# A helical minibinder against a Rhodanobacter ATPase

A tryptophan in a loop, flanked by a glutamine and a threonine, was the landmark of this site. Close by lay helical stretches carrying both charged and nonpolar side chains. The target was an ATPase from an unclassified Rhodanobacter, possibly just one domain of it, and the binder was a 63-residue minibinder that met it with two helices.

Target sequence: MIASTFEYVAYIRTNPDKLWLLLTEPRFIAQYWFGMRCESQWTPGSSWELLSADGQVFDSGTIVEAEPLRWLSIRWQHQLKPELRAEGPSHCTMQLEPSGTAVKLTITHSIDRSPSKLIEAVSAGWPKVVSNLKSLLETGLVALMEPYPANPSRAGLPATH

Starting binder: QVMTPEERAREKARLRAHAPLYKKLTDEFLAAMAAGEKLTPQEMDRGQSAIEIYALLQERLKE

This is the structural model for those sequences.
């Protein structure tokens, strides 16, 4: 079995109702995800897209599973950067687990290849996105400004330096 | 920015699909309060959040 996997865990002082809203509502997603628009009906089988503010498709895919307030599973295909697109589909899951006054959010992103440029890229990007999500829920403000506004092929990814 | 008619239709469909979740949570919270149930601080927080979220979704549907 050849696979590359990234896992990221954060504890966010919030409740599952608020966290689910911010994970699934495009106007909140844009606030913590560097102006990106994430569009889906969030039901199994529905399409999923991640777009830049000017409407350029960065990623697309399908919702595989959605258990409101608890679990989200996405078949994820990068579309913009040819070398990442060539790696084929990946799988992303988000798990929400209440933990006292916080919710434990676990992001897992995997692809059936090793090594993987896609996994390397999302491994750098997810911590920034989740840090903004946490700050937005806890303080009303995001922690990070857009680190790479001139590189649309790195949606949700950190600057290389 | 101005949504296309197609984008707004997709938004309305999403809001209509998600709003029942928060209505159910709101209704359950209000019923528990009316029945005099003793709720934890976390249950109170979730109930208050559900009410606020449902109202926000309904307002967005009207726009």
């Amino acid at each position: 079995m050849i696979a590359s996997t990234f896992e990221y865990v954060a504890y966010i002082r919030t409740n599952p109702d608020k966290l689910w809203l911010l994970l699934t509502e495009p106007r909140f997603i844009a606030q913590y995800w560097f102006g990106m628009r994430c569009e889906s009906q969030w039901t199994p089988g529905s399409s999923w897209e991640l777009l830049s503010a000017d409407g350029q498709v960065f990623d697309s895919g399908t919702i595989v599973e959605a258990e409101p307030l608890r679990w989200l599973s996405i078949r994820w295909q990068h579309q913009l950067k040819p070398e990442l697109r060539a790696e084929g589909p990946s799988h992303c899951t988000m798990q929400l687990e209440p933990s006292g006054t916080a919710v434990k959010l676990t992001i897992t992103h995997s692809i059936d290849r090793s090594p993987s440029k896609l996994i390397e890229a999302v491994s750098a990007g997810w911590p920034k996105v989740v840090s903004n999500l946490k700050s937005l829920l806890e303080t009303g403000l995001v922690a990070l400004m857009e680190p790479y506004p001139a590189n649309p092929s790195r949606a949700g990814l950190p600057a290389t330096h | 920015q101005v949504m296309t008619p197609e984008e707004r239709a997709r938004e309305k469909a999403r809001l209509r699909a998600h709003a029942p979740l928060y209505k159910k949570l709101t209704d359950e919270f209000l019923a528990a309060m009316a029945a005099g149930e003793k709720l934890t601080p976390q249950e109170m927080d979730r109930g208050q959040s559900a009410i606020e979220i449902y109202a926000l979704l309904q307002e967005r549907l009207k726009e």

All structures and binding effects here were predicted by a model, and none was measured in an experiment. Each design was built from the best one so far, which we will call the parent sequence, and compared with it.

## Helix 1 and the middle of the interface

The first design carried A13R, in helix 1 of the binder, where the alanine had only grazed the target's Q41. It ranked about level with the parent sequence and was not kept. The arginine also just grazed Q41, so its extra length and charge apparently found little use.

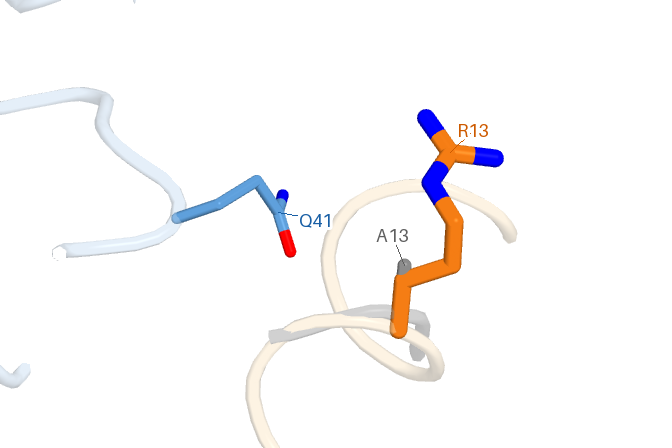
A13R beside target Q41, with the old side chain in gray, the new one in orange and the target in blue. Each close-up shows one of several predicted models, with close polar atoms joined by dashes; a bond that most other predictions lack is treated as absent in the text.

Next came L21I together with S49Y. The binder's L21 had rested against the target's P68 and L69, while S49, in helix 2, had hydrogen-bonded to target N15 and touched target K18. The pair was predicted to diminish binding severely. The binder could no longer be placed reliably on the target. A tyrosine may have been too large for the serine's space, but either replacement could have been responsible.

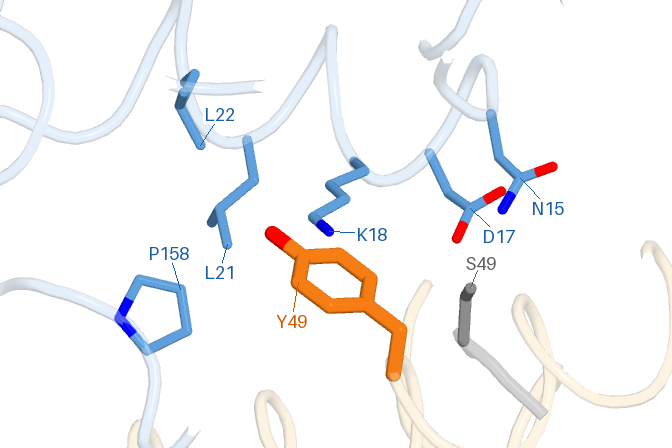
S49Y with target residues including N15, D17, K18 and L21.

E7K reversed a charge early in helix 1, where the glutamate had formed a salt bridge with target R37 while lying near the acidic target residue E39. This design ranked lower. The lysine put a positive charge beside R37, and the binder's R10 lost its salt bridge to E39. Trading attraction for repulsion was the likely cost.

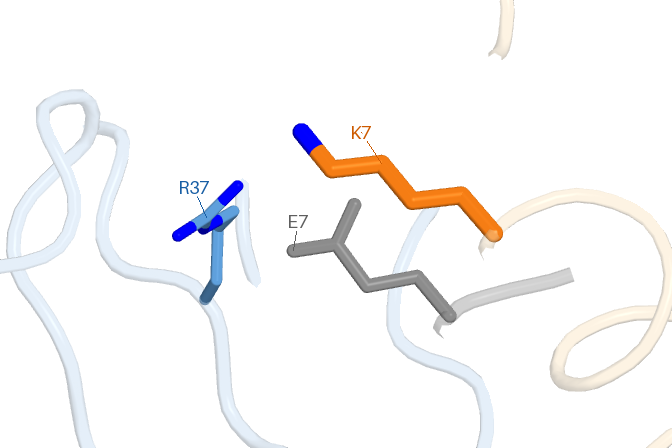
E7K next to target R37.

L21Y changed only the binder leucine that leaned on target P68 and L69. It was predicted to impair binding greatly, and no dependable arrangement of the complex emerged. Leucine is a flexible, wholly nonpolar partner for such a patch, and a larger, rigid ring with a hydroxyl plausibly fitted it poorly.

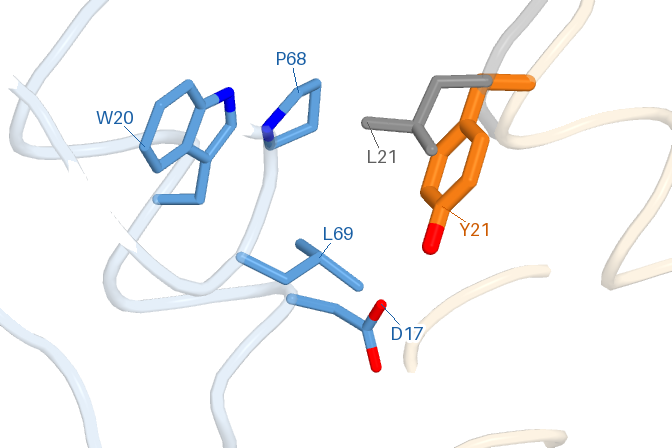
L21Y with target D17, W20, P68 and L69.

## The Q41 loop and the N15 patch

A17R altered a helix 1 alanine that had made no lasting contact with the target. The design ranked higher and became the parent sequence. The new arginine hydrogen-bonded to target Q41 and lay against T43, the neighbours of our landmark tryptophan, W42. A long side chain with a hydrogen-bonding tip seemed to span a gap that alanine could not.

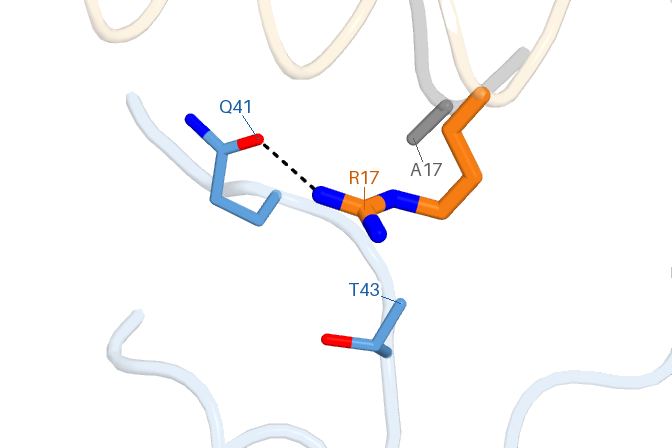
A17R with target Q41 and T43.

The following design combined R17E with R60I. The binder's R17 had held those Q41 and T43 contacts, and its R60, late in helix 2, had pressed against target R27 despite their shared positive charge. This combination ranked far lower, with no trustworthy placement of the binder. The shorter, acidic glutamate may have given up the loop contacts, though its effect could not be separated from the isoleucine's.

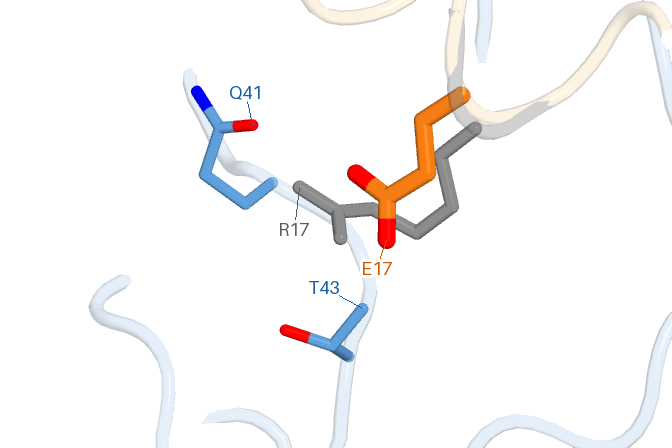
R17E with target Q41 and T43.

S49N modestly enlarged the binder serine that bonded to target N15 and sat against K18. Predicted binding diminished sharply. The asparagine hardly reached either residue, the binder's D45 lost its own hydrogen bond to N15, and its R46 left target P16. New helix 1 contacts with target E25 did not compensate. Polarity alone was apparently insufficient here, and serine's small size probably let this part of helix 2 sit close.

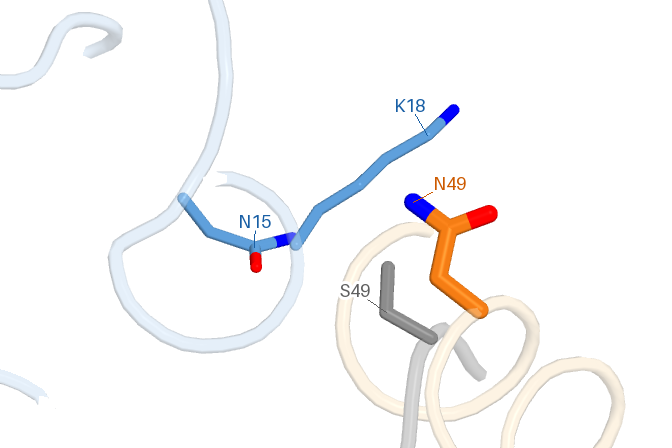
S49N with target N15 and K18.

R10H changed a binder arginine that, in this parent sequence, held target Q41 through a main-chain hydrogen bond. The ranking was essentially unchanged, and R10 stayed. Histidine made the same bond, as one might expect of an interaction that does not use the side chain.

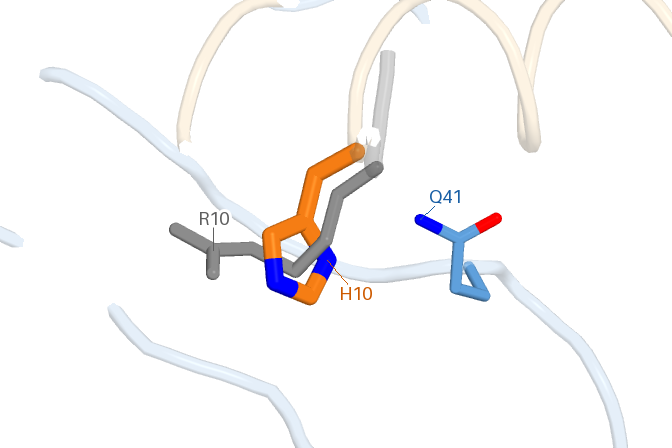
R10H beside target Q41.

R17Y was then paired with I53K. The arginine had engaged target Q41 and T43, and the isoleucine, in helix 2, had nestled among target D17, K18 and L21. Together the replacements were predicted to impair binding heavily, and the binder's position became uncertain. Putting a positive charge into a snug contact beside a target lysine could well have been costly, but so could losing the arginine.

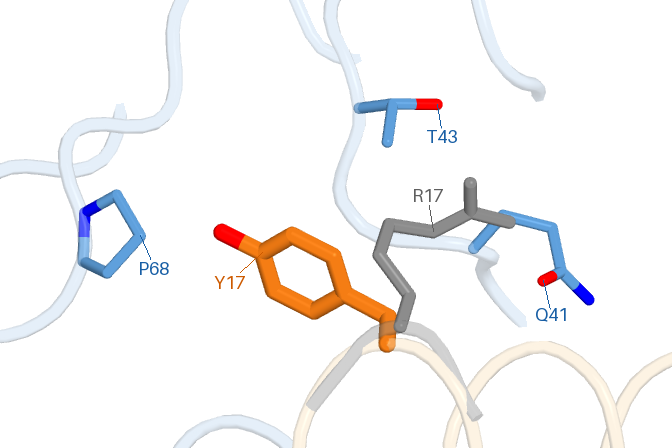
R17Y, laid onto the earlier design's pose, with target Q41, T43 and P68.

## The R27 helix and its surroundings

R60F, on its own, replaced the binder arginine that lay against the like-charged target R27. It was predicted to boost binding and joined A17R in the parent sequence. The phenylalanine kept the contact with R27, probably offering a flat surface without the repulsion. Elsewhere, R27 gained a salt bridge with the binder's E11, although it also came near the binder's positive R8.

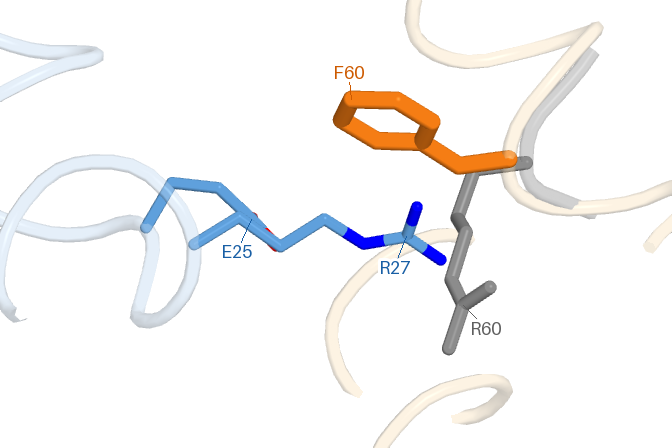
R60F with target E25 and R27.

L25I and R46L came as a pair. The binder's L25 had touched target L69, while its R46 had stretched along target N15, P16 and D17, forming a salt bridge with the aspartate. The design ranked much lower. The binder shifted, with both new side chains meeting target K18 and L46 also reaching target F28. Loss of the arginine's anchoring was a plausible cause, though neither replacement was tested alone.

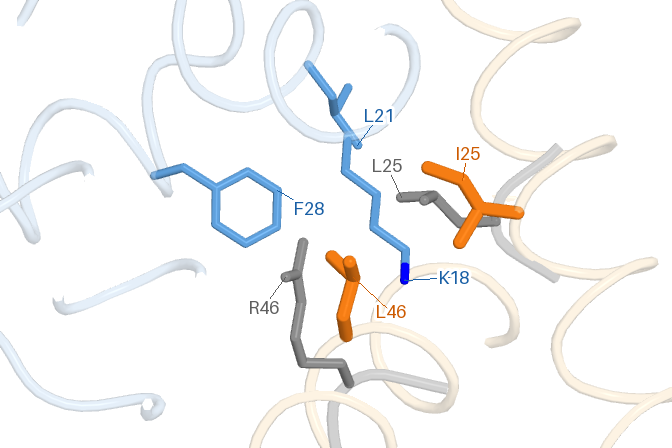
R46L and L25I, with the old binder laid onto the new pose, near target K18, L21 and F28.

A13K returned to the binder alanine at the fringe of target Q41. Predicted binding stayed much the same, and the alanine was retained. The lysine did settle against Q41, but like arginine before it, it seemed to add little from this peripheral spot.

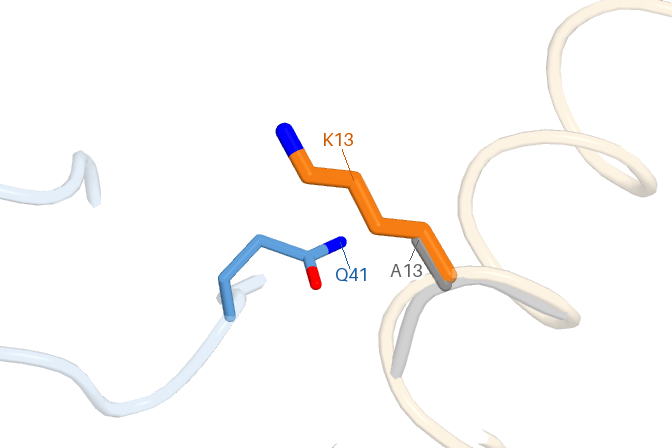
A13K beside target Q41.

E11N neutralized a binder glutamate that had a salt bridge with target R27 but also sat near target E25. It ranked alongside the parent sequence and was not adopted. The asparagine merely brushed E25. An attraction and a repulsion had vanished together, and they may have roughly cancelled.

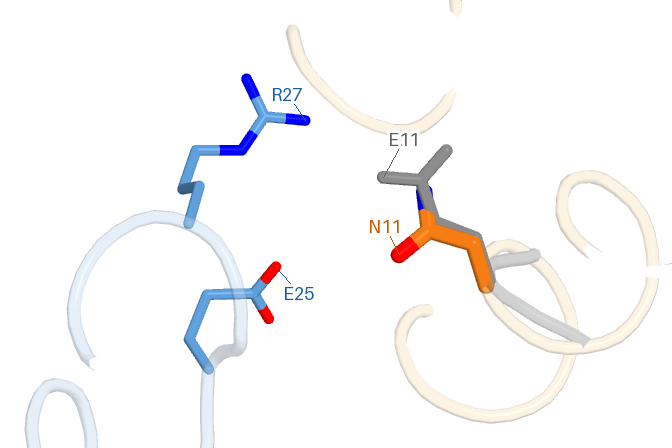
E11N with target E25 and R27.

## The middle of helix 1 and the end of helix 2

H18L and P20A both fell in helix 1. The histidine had hydrogen-bonded to target T24 and E25, whereas the proline had no steady partner on the target. This design ranked higher, and both replacements were carried forward. The leucine made only glancing contact with target W20, L21, T24 and E25, the alanine made no lasting contact, and the binder's E7 lost its salt bridge to target R37. The contacts therefore did not explain the gain. Removing a proline may have steadied the helix, or leucine may have suited the partly nonpolar surroundings, but neither could be credited alone.

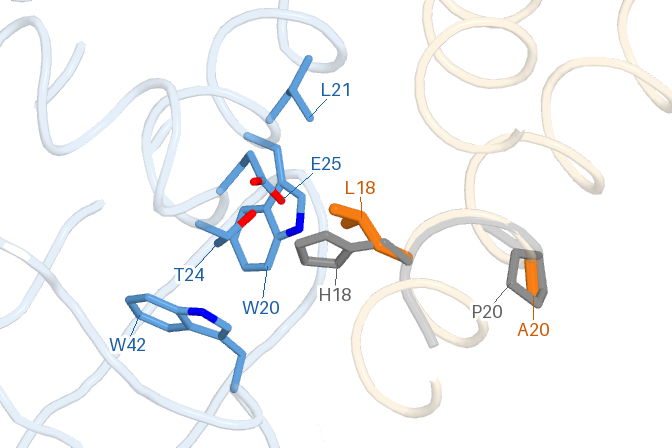
H18L and P20A with target W20, L21, T24, E25 and W42.

R10Q revisited the binder arginine whose main chain bonded to target Q41. Predicted binding was little altered, so the parent sequence stood. Glutamine preserved the bond just as histidine had, again suggesting that this side chain mattered little.

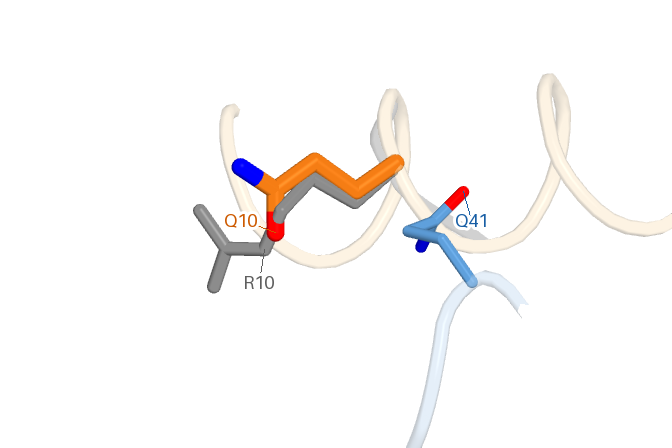
R10Q beside target Q41.

Another design joined R17K to F60N. The binder's R17 had by now bonded to both the side chain and the backbone of target Q41 while touching T43, and its F60 had rested on target E25 and R27. The pair was predicted to diminish binding greatly. The binder moved, and the lysine found no stable contact. The asparagine formed hydrogen bonds with target R27 and Q31, but the binder's L21 left target P68 and its Y22 lost the bond to the backbone of target D17. Lysine may have lacked arginine's broad hydrogen-bonding head, although the missing ring could also have mattered.

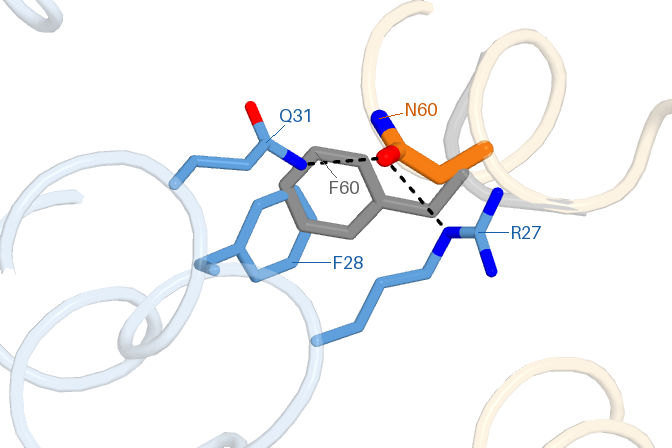
F60N, with the old binder laid onto the new pose, near target R27, F28 and Q31.

R16A trimmed a helix 1 arginine that had no persistent contact with the target. The design ranked about the same and was set aside. The alanine made no such contact either, consistent with a position outside the interface.

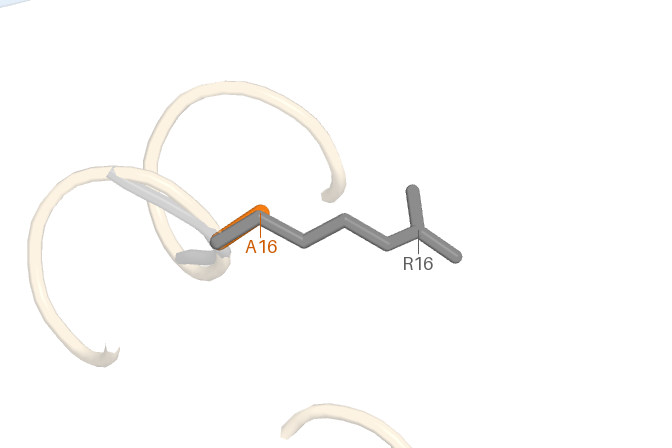
R16A, with no target residue close enough to be drawn.

F60W enlarged the binder ring that lay on target E25 and R27. It left predicted binding about where it was, and phenylalanine remained. The tryptophan kept both contacts and added target F28, while the binder's L56 lost its hold on F28. One contact seemed simply to have stood in for another.

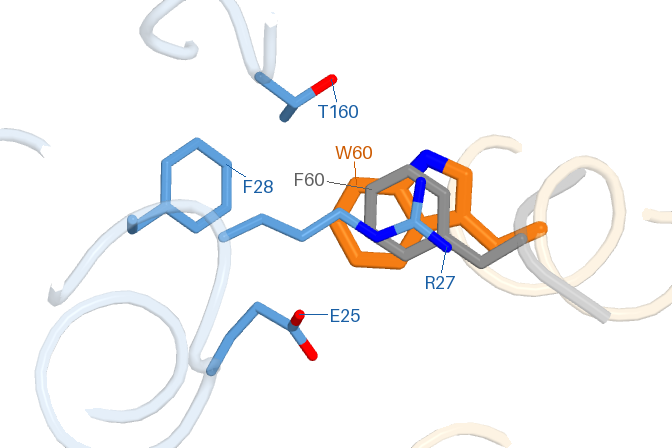
F60W with target E25, R27, F28 and T160.

## The interface as a whole

The best design overall carried A17R, H18L, P20A and R60F. It ranked far higher than the starting binder, and its interface was predicted with confidence.

Final binder: QVMTPEERAREKARLRRLAALYKKLTDEFLAAMAAGEKLTPQEMDRGQSAIEIYALLQEFLKE

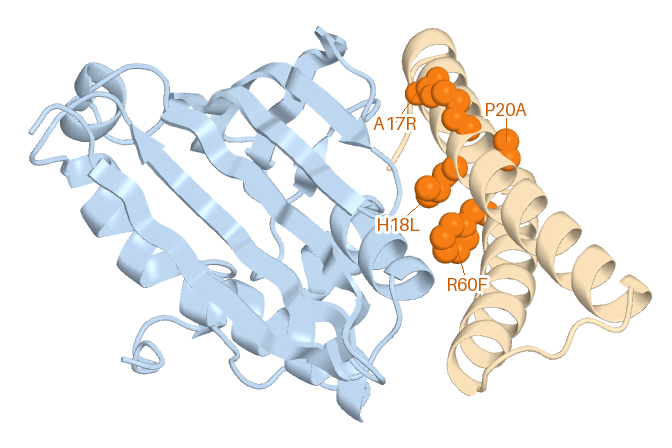
The whole final complex, with the target in pale blue, the binder in pale orange and the side chains that differ from the start as orange spheres.

So what did this target want from a binder? Along helix 1, the predictions favored an arginine at position 17 to reach target Q41 and T43, and a leucine at 21 against the target's P68 loop. They also favored leucine at 18 with alanine at 20, taken as a pair. The binder's R14 formed a salt bridge with target E25, and its Y22 bonded to the target's backbone, though neither was varied. Binder positions 10, 11, 13 and 16 tolerated the replacements tried.

Along helix 2, the predictions favored a small hydrogen-bonding serine at 49 beside target N15, and an uncharged aromatic ring at 60 against target R27, with phenylalanine and tryptophan serving about equally. They also supported keeping the binder's R46 for target D17 and its nonpolar I53 for the surface around target K18 and L21, although that evidence came only from paired replacements.

The things to avoid, by these predictions, were a larger side chain at binder position 49, a bulky ring at 21, and a positive charge facing a target arginine, as at 7 or 60. Giving up the binder's R17 also looked risky, since every design that did so ranked far lower, though each carried a second replacement.